# Mutating a minibinder against a phage deformylase

The target was Def, an N-formylmethionyl-tRNA deformylase from an uncultured Caudovirales phage.

Target sequence: MSEVISFNTDELAKPILAPEAPPQIFGLVHESHEILSKVLPEFDFANPPVNPNEFASTLVETCKAHNGYGLSANQCGFEHRVFVAGHGDNYVAYFNPEILTTSTTTSHMAEGCLSYPFLGLHITRPDTIVVKYQDFNGETHQETFDGLTARIIQHELDHLNGIVYTSRAKPLALQMSLKKRDKLMKKLRLK

Starting binder sequence: DDDDDDDDDLEKLLKKLLKQFKEVVEAFKEVVEKKGNISFEEYEEIDKKFEEVFKSLSKIYKKYGGNKKVREMLEQILDPAMMMFMIVMNFFKF

In silico complex, binder last:
């Protein structure tokens, strides 16, 4: 076996016949896990702690397996400044994201979270954002988002900064929602 | 009709709330039947319907919430509305 002579064998060895195998996914941490409140370090593309393409792909598959619209790395127990967001077959990975500007207009809209089962909260957020981020190749992009996409991105970026949407809800609304969720989970025999 | 908000009594407000609640029940049944397989537009419409219920509840609490019987009546709608909302939102996880 020689690394120099492998240039076409990888194409031949590809498991074209393995689409039946379910993709590997990560587990989700419990909502009480301390990592959800940590500010995550930048992903170092010069010395990547994990293969960025493989990590992003597994994070996408994890999000899809849970029917999520977004998922941050810390929700899976990893301290990487990365989230994925999307719908259907269209997911994008955002490395080292930073909101550059936000609109003065806002909307008040319901949000759910993979880390907080059955907890819906209405959150006020800017309607439009400009985001700087790196793709899985480490290339920098700047993009304007609006609507539901902008809301999802803000929700996920908060996770990377150790902010969960419960902290953005009005305190009384949060208390009421938590009490009702606990009652609902007991009725459904969930914890 | 022009001054309905200023002249609205409890009965009129409760009637409106019950209509809004029925709309939320129907929307909830659809989401559950489809197992959350609805469009973003449908999600936005359902969220708006829940917001109308919560807004109406808040309005009645603000105006009549000093009355214990009123608070108890409102809880009979708030509890199931919140539970339906939580179930719907478990299909829409950001």
């Amino acid at each position: 076996m020689s690394e120099v002579i492998s240039f076409n064998t990888d194409e031949l060895a590809k498991p074209i016949l393995a689409p039946e195998a379910p993709p590997q996914i990560f587990g989700l941490v419990h909502e009480s896990h301390e990592i959800l409140s940590k500010v995550l370090p930048e992903f170092d593309f010069a010395n990547p702690p994990v293969n960025p393409n493989e990590f992003a792909s597994t994070l996408v598959e994890t999000c899809k397996a849970h029917n999520g619209y977004g998922l941050s790395a810390n929700q899976c127990g990893f301290e990487h400044r990365v989230f994925v967001a999307g719908h259907g077959d269209n997911y994008v990975a955002y490395f080292n994201p930073e909101i550059l500007t936000t609109s003065t207009t806002t909307s008040h809209m319901a949000e759910g979270c993979l880390s907080y089962p059955f907890l819906g909260l209405h959150i006020t957020r800017p309607d439009t954002i400009v985001v700087k981020y790196q793709d899985f190749n480490g290339e920098t992009h700047q993009e304007t988002f609006d609507g539901l996409t902008a809301r999802i991105i803000q929700h996920e970026l908060d996770h990377l900064n150790g902010i969960v949407y419960t902290s953005r809800a009005k305190p009384l609304a949060l208390q009421m929602s938590l009490k009702k969720r606990d009652k609902l989970m007991k009725k459904l025999r969930l914890k | 009709d022009d001054d309905d908000d200023d002249d609205d009594d409890l009965e009129k407000l409760l009637k409106k709330l019950l209509k809004q609640f029925k709309e939320v029940v129907e929307a909830f049944k659809e989401v559950v039947e489809k197992k959350g397989n609805i469009s973003f537009e449908e999600y936005e419409e359902i969220d708006k319907k829940f917001e109308e219920v919560f807004k109406s509840l808040s309005k009645i609490y603000k105006k009549y919430g000093g009355n214990k019987k009123v608070r108890e009546m409102l809880e009979q709608i708030l509890d199931p509305a919140m539970m339906m909302f939580m179930i719907v939102m478990n299909f829409f996880k950001f």

All structures and binding effects described here were computed, not measured.

## Trial 1: F40Y/K93Y

Binder F40, in helix 2, rested against target Y69 and L148. K93, in the binder's terminal loop, lay against target C113 and L114 and hydrogen-bonded to the backbones of H66 and Y69. The computed call on F40Y/K93Y was far worse than the start. No reliable binding pose emerged, so contacts could not explain the loss or assign it to either tyrosine.

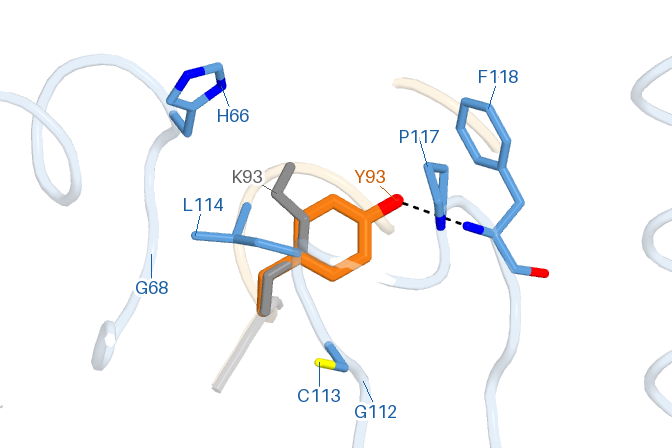
K93Y with target H66, C113, L114 and F118, showing the old side chain in gray, the new in orange and target residues in blue. Only one of the repeated predictions is pictured each time, with dashes for its possible hydrogen bonds; the text counts only contacts that most of the models share.

## Trial 2: I87M/F94L

Binder I87, in helix 3, touched target L184, while the terminal F94 sat among target E111, L148, R151, I152 and H155. What I87M/F94L did to predicted binding was weaken it. M87 added target F118. L94 kept the backbone hydrogen bonds to target G70 and G112 and gained Y69, but lost L148 and I152. Leucine may have underfilled this pocket, although the pair left that unproven.

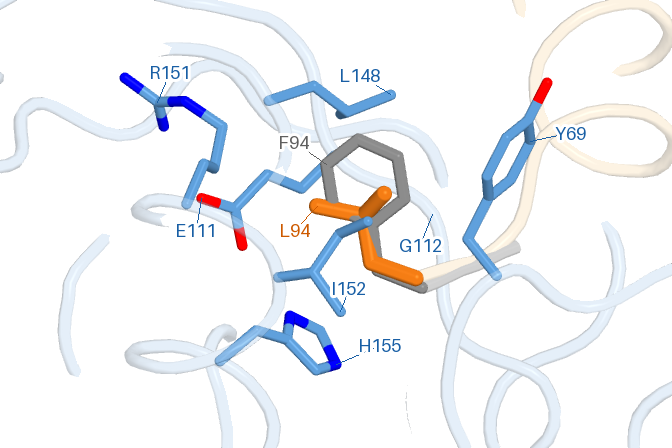
F94L among target Y69, E111, L148, I152 and H155.

## Trial 3: D79E/K93R

Binder D79, in helix 3, formed salt bridges with target K180 and K183, and K93 lay along target C113 and L114. With D79E/K93R in the binder, predicted affinity held about level, and the start remained the running best. E79 kept the salt bridges, while R93 kept the lysine's contacts and added target G112. Preserving each charge probably let the longer side chains do much the same jobs.

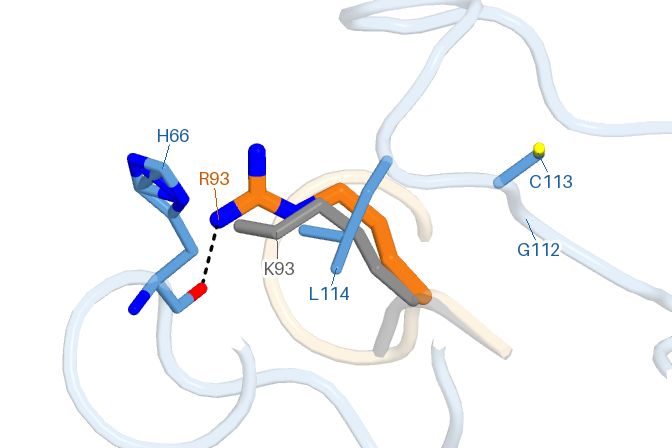
K93R beside target H66, G112, C113 and L114.

## Trial 4: L78V/F85E

On binder helix 3, L78 touched target M176, and F85 covered target A110, G120 and H122. In the computational screen, L78V/F85E was predicted to weaken binding greatly. The shorter V78 made no lasting contact, and E85 abandoned the ring's patch for a salt bridge with target K180. That charge pair apparently could not repay the packing lost at the two positions.

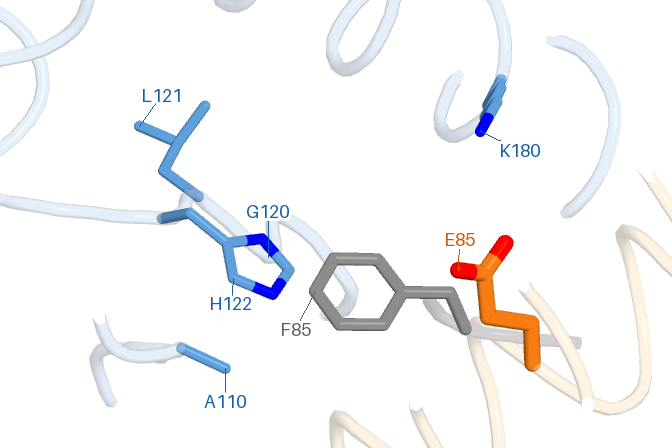
F85E with target A110, G120, H122 and K180.

## Trial 5: F85E/F94Y

Both mutations altered binder rings: F85 over target A110, G120 and H122, and F94 in the pocket by target I152 and H155. For F85E/F94Y, the prediction was much worse binding. The pose shifted, and E85 again paired with target K180. Y94 stayed in the pocket and hydrogen-bonded to the target A110 backbone, while binder Y43 and D47 lost their bonds to it. F85E, shared with the previous trial, was a suspect, but the tyrosine could also have contributed.

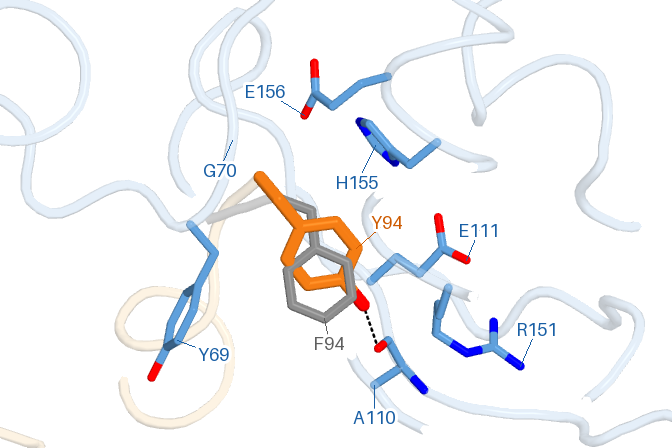
F94Y among target Y69, A110, E111, R151 and H155.

## Trial 6: K93E/F94T

Binder K93 hydrogen-bonded to the target H66 backbone, and F94 reached target L148 and R151 in its pocket. The modelled effect of K93E/F94T was to weaken binding sharply. E93 lost the H66 bond, as expected of a carboxylate that cannot donate one. T94 hydrogen-bonded to target H155 but gave up G70, E111, L148 and R151. A small polar side chain probably replaced the ring poorly, though the charge reversal confounded that reading.

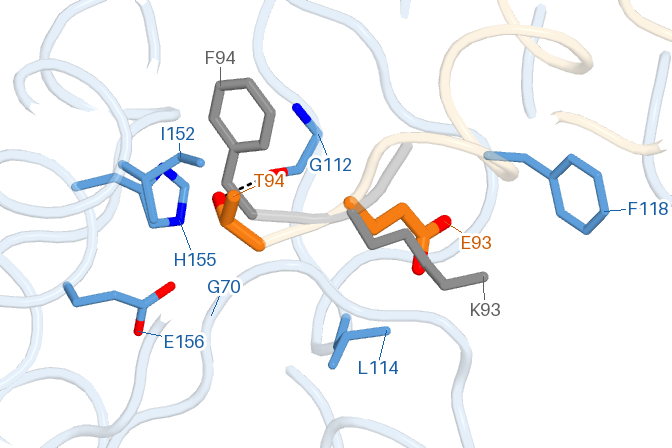
K93E/F94T with target G70, G112, L114, I152 and H155.

## Trial 7: E44L/N90W

Binder E44, in helix 2, leaned on target M109. N90, in helix 3, touched target F118 and hydrogen-bonded to its backbone. When E44L/N90W went into the binder, predicted affinity fell. L44 still met M109, and W90 lay against target P117 and F118 without the hydrogen bond. Trading that bond for bulk may have been costly, but neither mutation was tested alone.

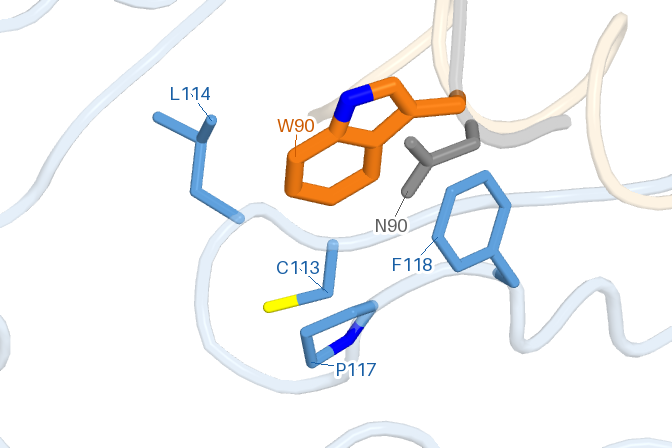
N90W near target C113, L114, P117 and F118.

## Trial 8: E44D

This mutation shortened binder E44, the neighbour of target M109, by one methylene while keeping its charge. The screen predicted that E44D would weaken binding. D44 only grazed M109, which suggested that reach mattered here: glutamate's aliphatic stem offers a methionine some nonpolar surface that aspartate cannot.

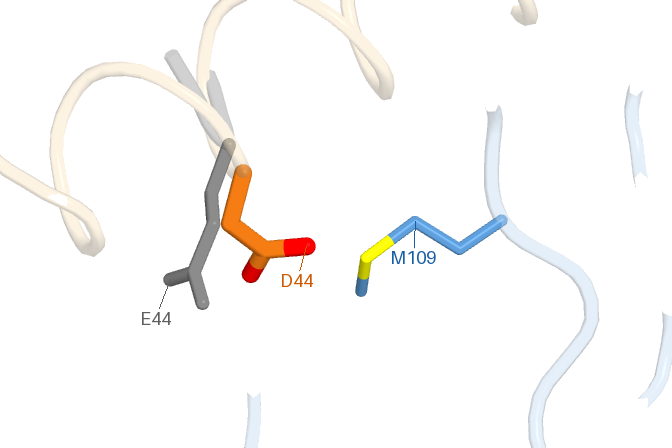
E44D next to target M109.

## Trial 9: F85K

Here only binder F85 changed, the ring lying across target A110, G120 and H122. The computed verdict on F85K was far worse. K85 found no stable partner, and helix 2 suffered too: binder Y43 lost its bond to target A110, and binder E44 left target M109. This single mutation implied that the ring helped seat both helices, probably by covering a surface poorly suited to a flexible, charged side chain.

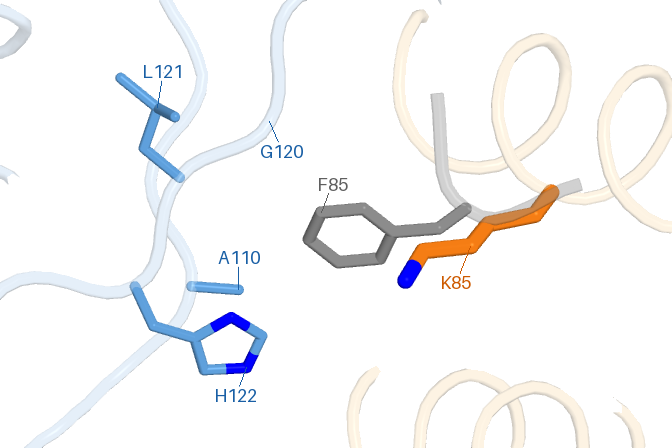
F85K with target A110, G120, L121 and H122.

## Trial 10: D79L/K93E

Binder D79 paired with target K180 and K183, and binder K93 bonded to the target backbone at H66 and Y69. What D79L/K93E did in the model was weaken binding severely. The binder could not be placed with confidence. Removing an acid beside lysines and reversing the loop's charge were both plausible causes, with no dependable contacts to separate them.

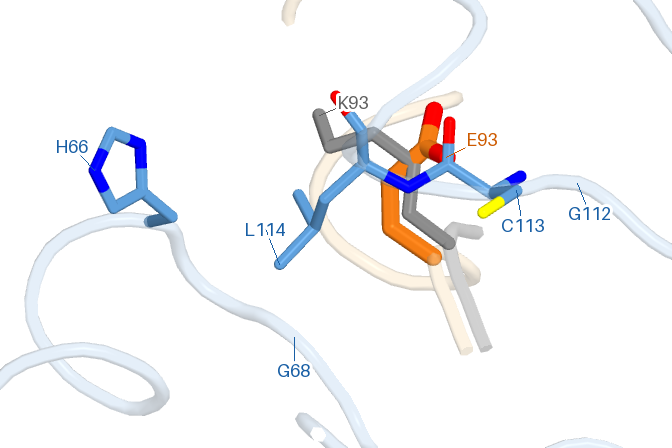
K93E with target H66, G68, C113 and L114.

## Trial 11: F85L/I87S

Binder F85 covered the target patch around G120, and I87 met target L184. Once F85L/I87S was introduced, predicted affinity dropped steeply, leaving the start as the running best. There was no trustworthy pose to inspect. Both mutations removed hydrophobic surface from helix 3, a possible explanation that did not establish whether leucine alone could serve at 85.

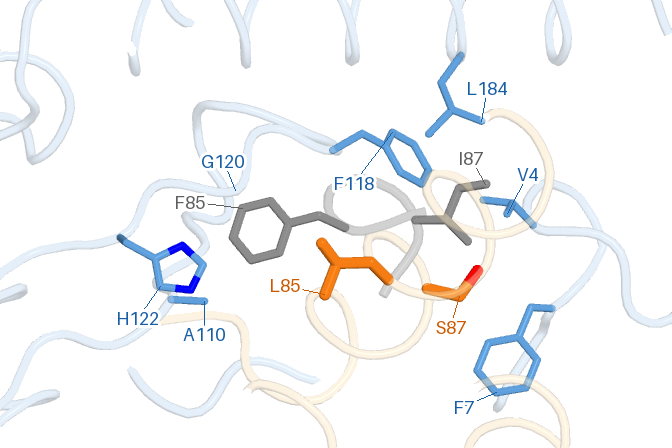
F85L/I87S with target A110, F118, G120, H122 and L184.

## Trial 12: D47S

Binder D47, in helix 2, touched target A110 and hydrogen-bonded to its backbone and to target H122. In the screen, D47S was predicted to strengthen binding, and it became the running best. S47 kept a bond to the A110 backbone and engaged H122 through its own backbone. Binder E51 gained contact with target H108, and binder F94 with target Y69. A small neutral hydroxyl may have satisfied the backbone without the cost of partly burying a charge.

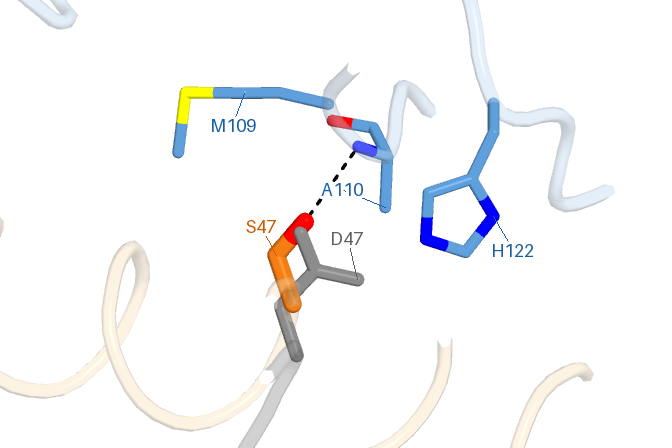
D47S beside target M109, A110 and H122.

## Trial 13: F54S/F91E

In the running best, now carrying D47S, helix 2's F54 rested on target H122, while helix 3's F91 only brushed target N67 and Y69. The predicted call for F54S/F91E was far worse. No convincing pose remained to explain it. Replacing the rings with polar groups might have uncovered H122 or loosened the binder's own packing.

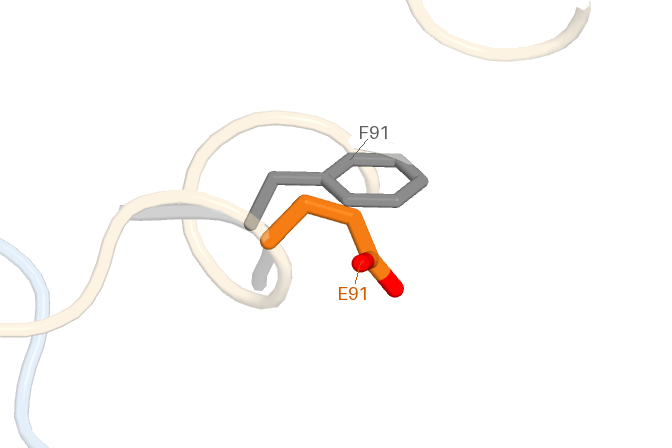
F91E, with no target residue near enough to be drawn.

## Trial 14: F40Y/M89Y

Binder F40 now touched target Y69, H87 and L148, and M89, in helix 3, fitted against target A110, E111 and G120. The computed effect of F40Y/M89Y was a large weakening of binding. The binder's placement was again uncertain. A rigid ring at 89 might have crowded the target backbone, but both trials containing F40Y had ended this way, so either tyrosine could have been responsible.

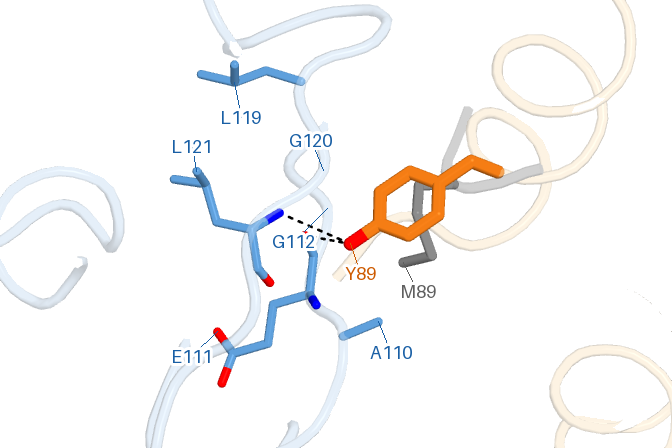
M89Y with target A110, E111, L119 and G120.

## Trial 15: Y43L/K93R

Binder Y43, in helix 2, hydrogen-bonded to the target A110 backbone and touched L148, while binder K93 contacted target Y69, C113 and L114. With Y43L/K93R in place, predicted affinity fell far below that of the running best. L43 lost the bond and scarcely reached L148. R93 added target H66 and G112, although binder F92 lost a backbone bond to G112. Since K93R had been tolerated in trial 3, in a different context, losing the tyrosine seemed the likelier cause.

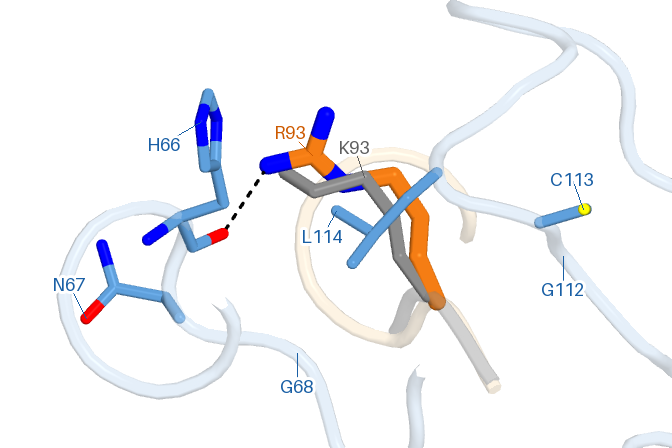
K93R near target H66, N67, G112, C113 and L114.

## Trial 16: M73R/M86L

In binder helix 3, M73 had no persistent target contact, whereas M86 lay against target F118, L119 and S177. The calculation predicted stronger binding for M73R/M86L, and both mutations joined D47S in the running best. R73 also stayed off the target. L86 kept L119 and exchanged its other partners for target G120, K180 and R181, while binder M83 lost target K187. The branched, less flexible leucine may have fitted better between the target's loop and helix, though an indirect contribution from R73 remained possible.

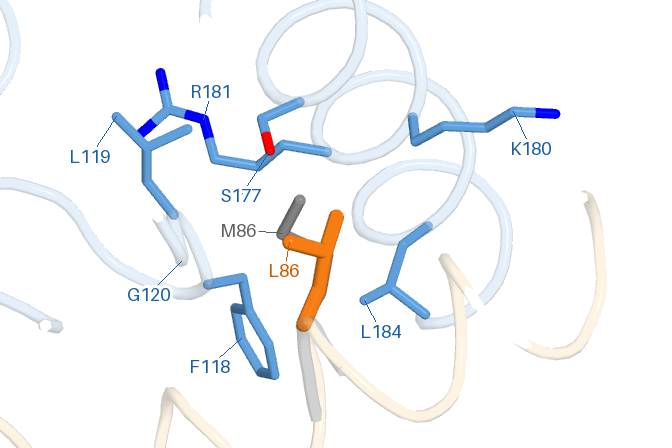
M86L among target F118, L119, G120, K180 and R181.

## Trial 17: L18E/M83E

Binder L18, in helix 1, made no sustained target contact, and M83, in helix 3, touched target K183 and L184. The computed call on L18E/M83E was better than the running best, and both mutations were kept. E18 found no target partner either. E83 retained L184 and formed salt bridges with target K180 and K187, and binder S47 settled against target A110. Glutamate plausibly suited this lysine-rich helix by offering both a nonpolar stem and a negative tip, although its effect was not separated from that of L18E.

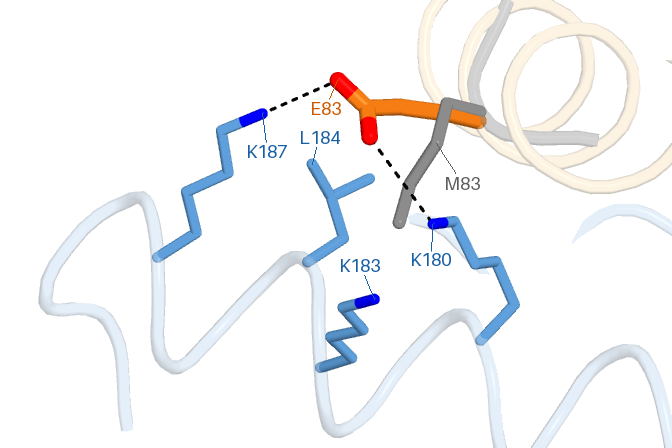
M83E facing target K180, K183, L184 and K187.

## The final design and what the target wants

The overall best came from trial 17. It carried L18E/D47S/M73R/M83E/M86L and was predicted to bind far better than the start, with a confidently modelled interface.

Final binder sequence: DDDDDDDDDLEKLLKKLEKQFKEVVEAFKEVVEKKGNISFEEYEEISKKFEEVFKSLSKIYKKYGGNKKVRERLEQILDPAMEMFLIVMNFFKF

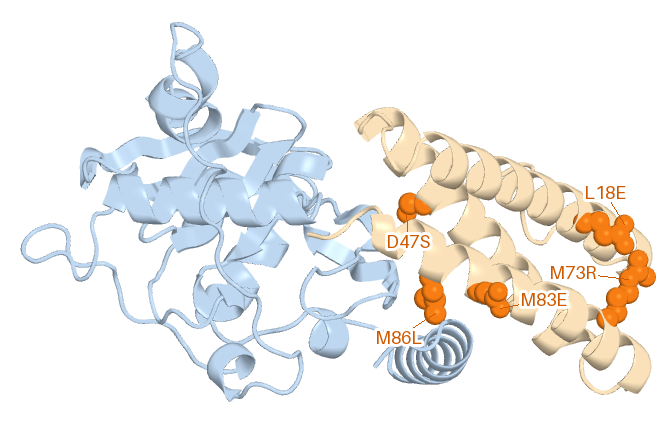
The whole final complex, with the target in pale blue, the binder in pale orange and the side chains that differ from the start as orange spheres.

The predictions favored phenylalanine at binder 85, across target A110, G120 and H122, and at binder 94, in the pocket lined by target L148, I152 and H155. The evidence was firmest at 85, where lysine alone was very damaging. Every replacement at 94 also fared worse, but always alongside another mutation.

On binder helix 2, they favored a small neutral serine at 47 and, less directly, tyrosine at 43, both bonding to the target A110 backbone, plus enough length at 44 to reach target M109. On helix 3, the preferred design set acids at 79 and 83 against the target's lysines, with hydrophobic L86, I87 and M89 nearby and N90 bonding to the target F118 backbone. Lysine or arginine appeared acceptable at binder 93.

The predictions argued against charge at binder 85 and against shortening 44. With the caution owed to paired mutations, they also disfavored shrinking 94, an acid at 93, tryptophan at 90, tyrosine at 40, 89 or 93, and stripping the rings from 54 and 91.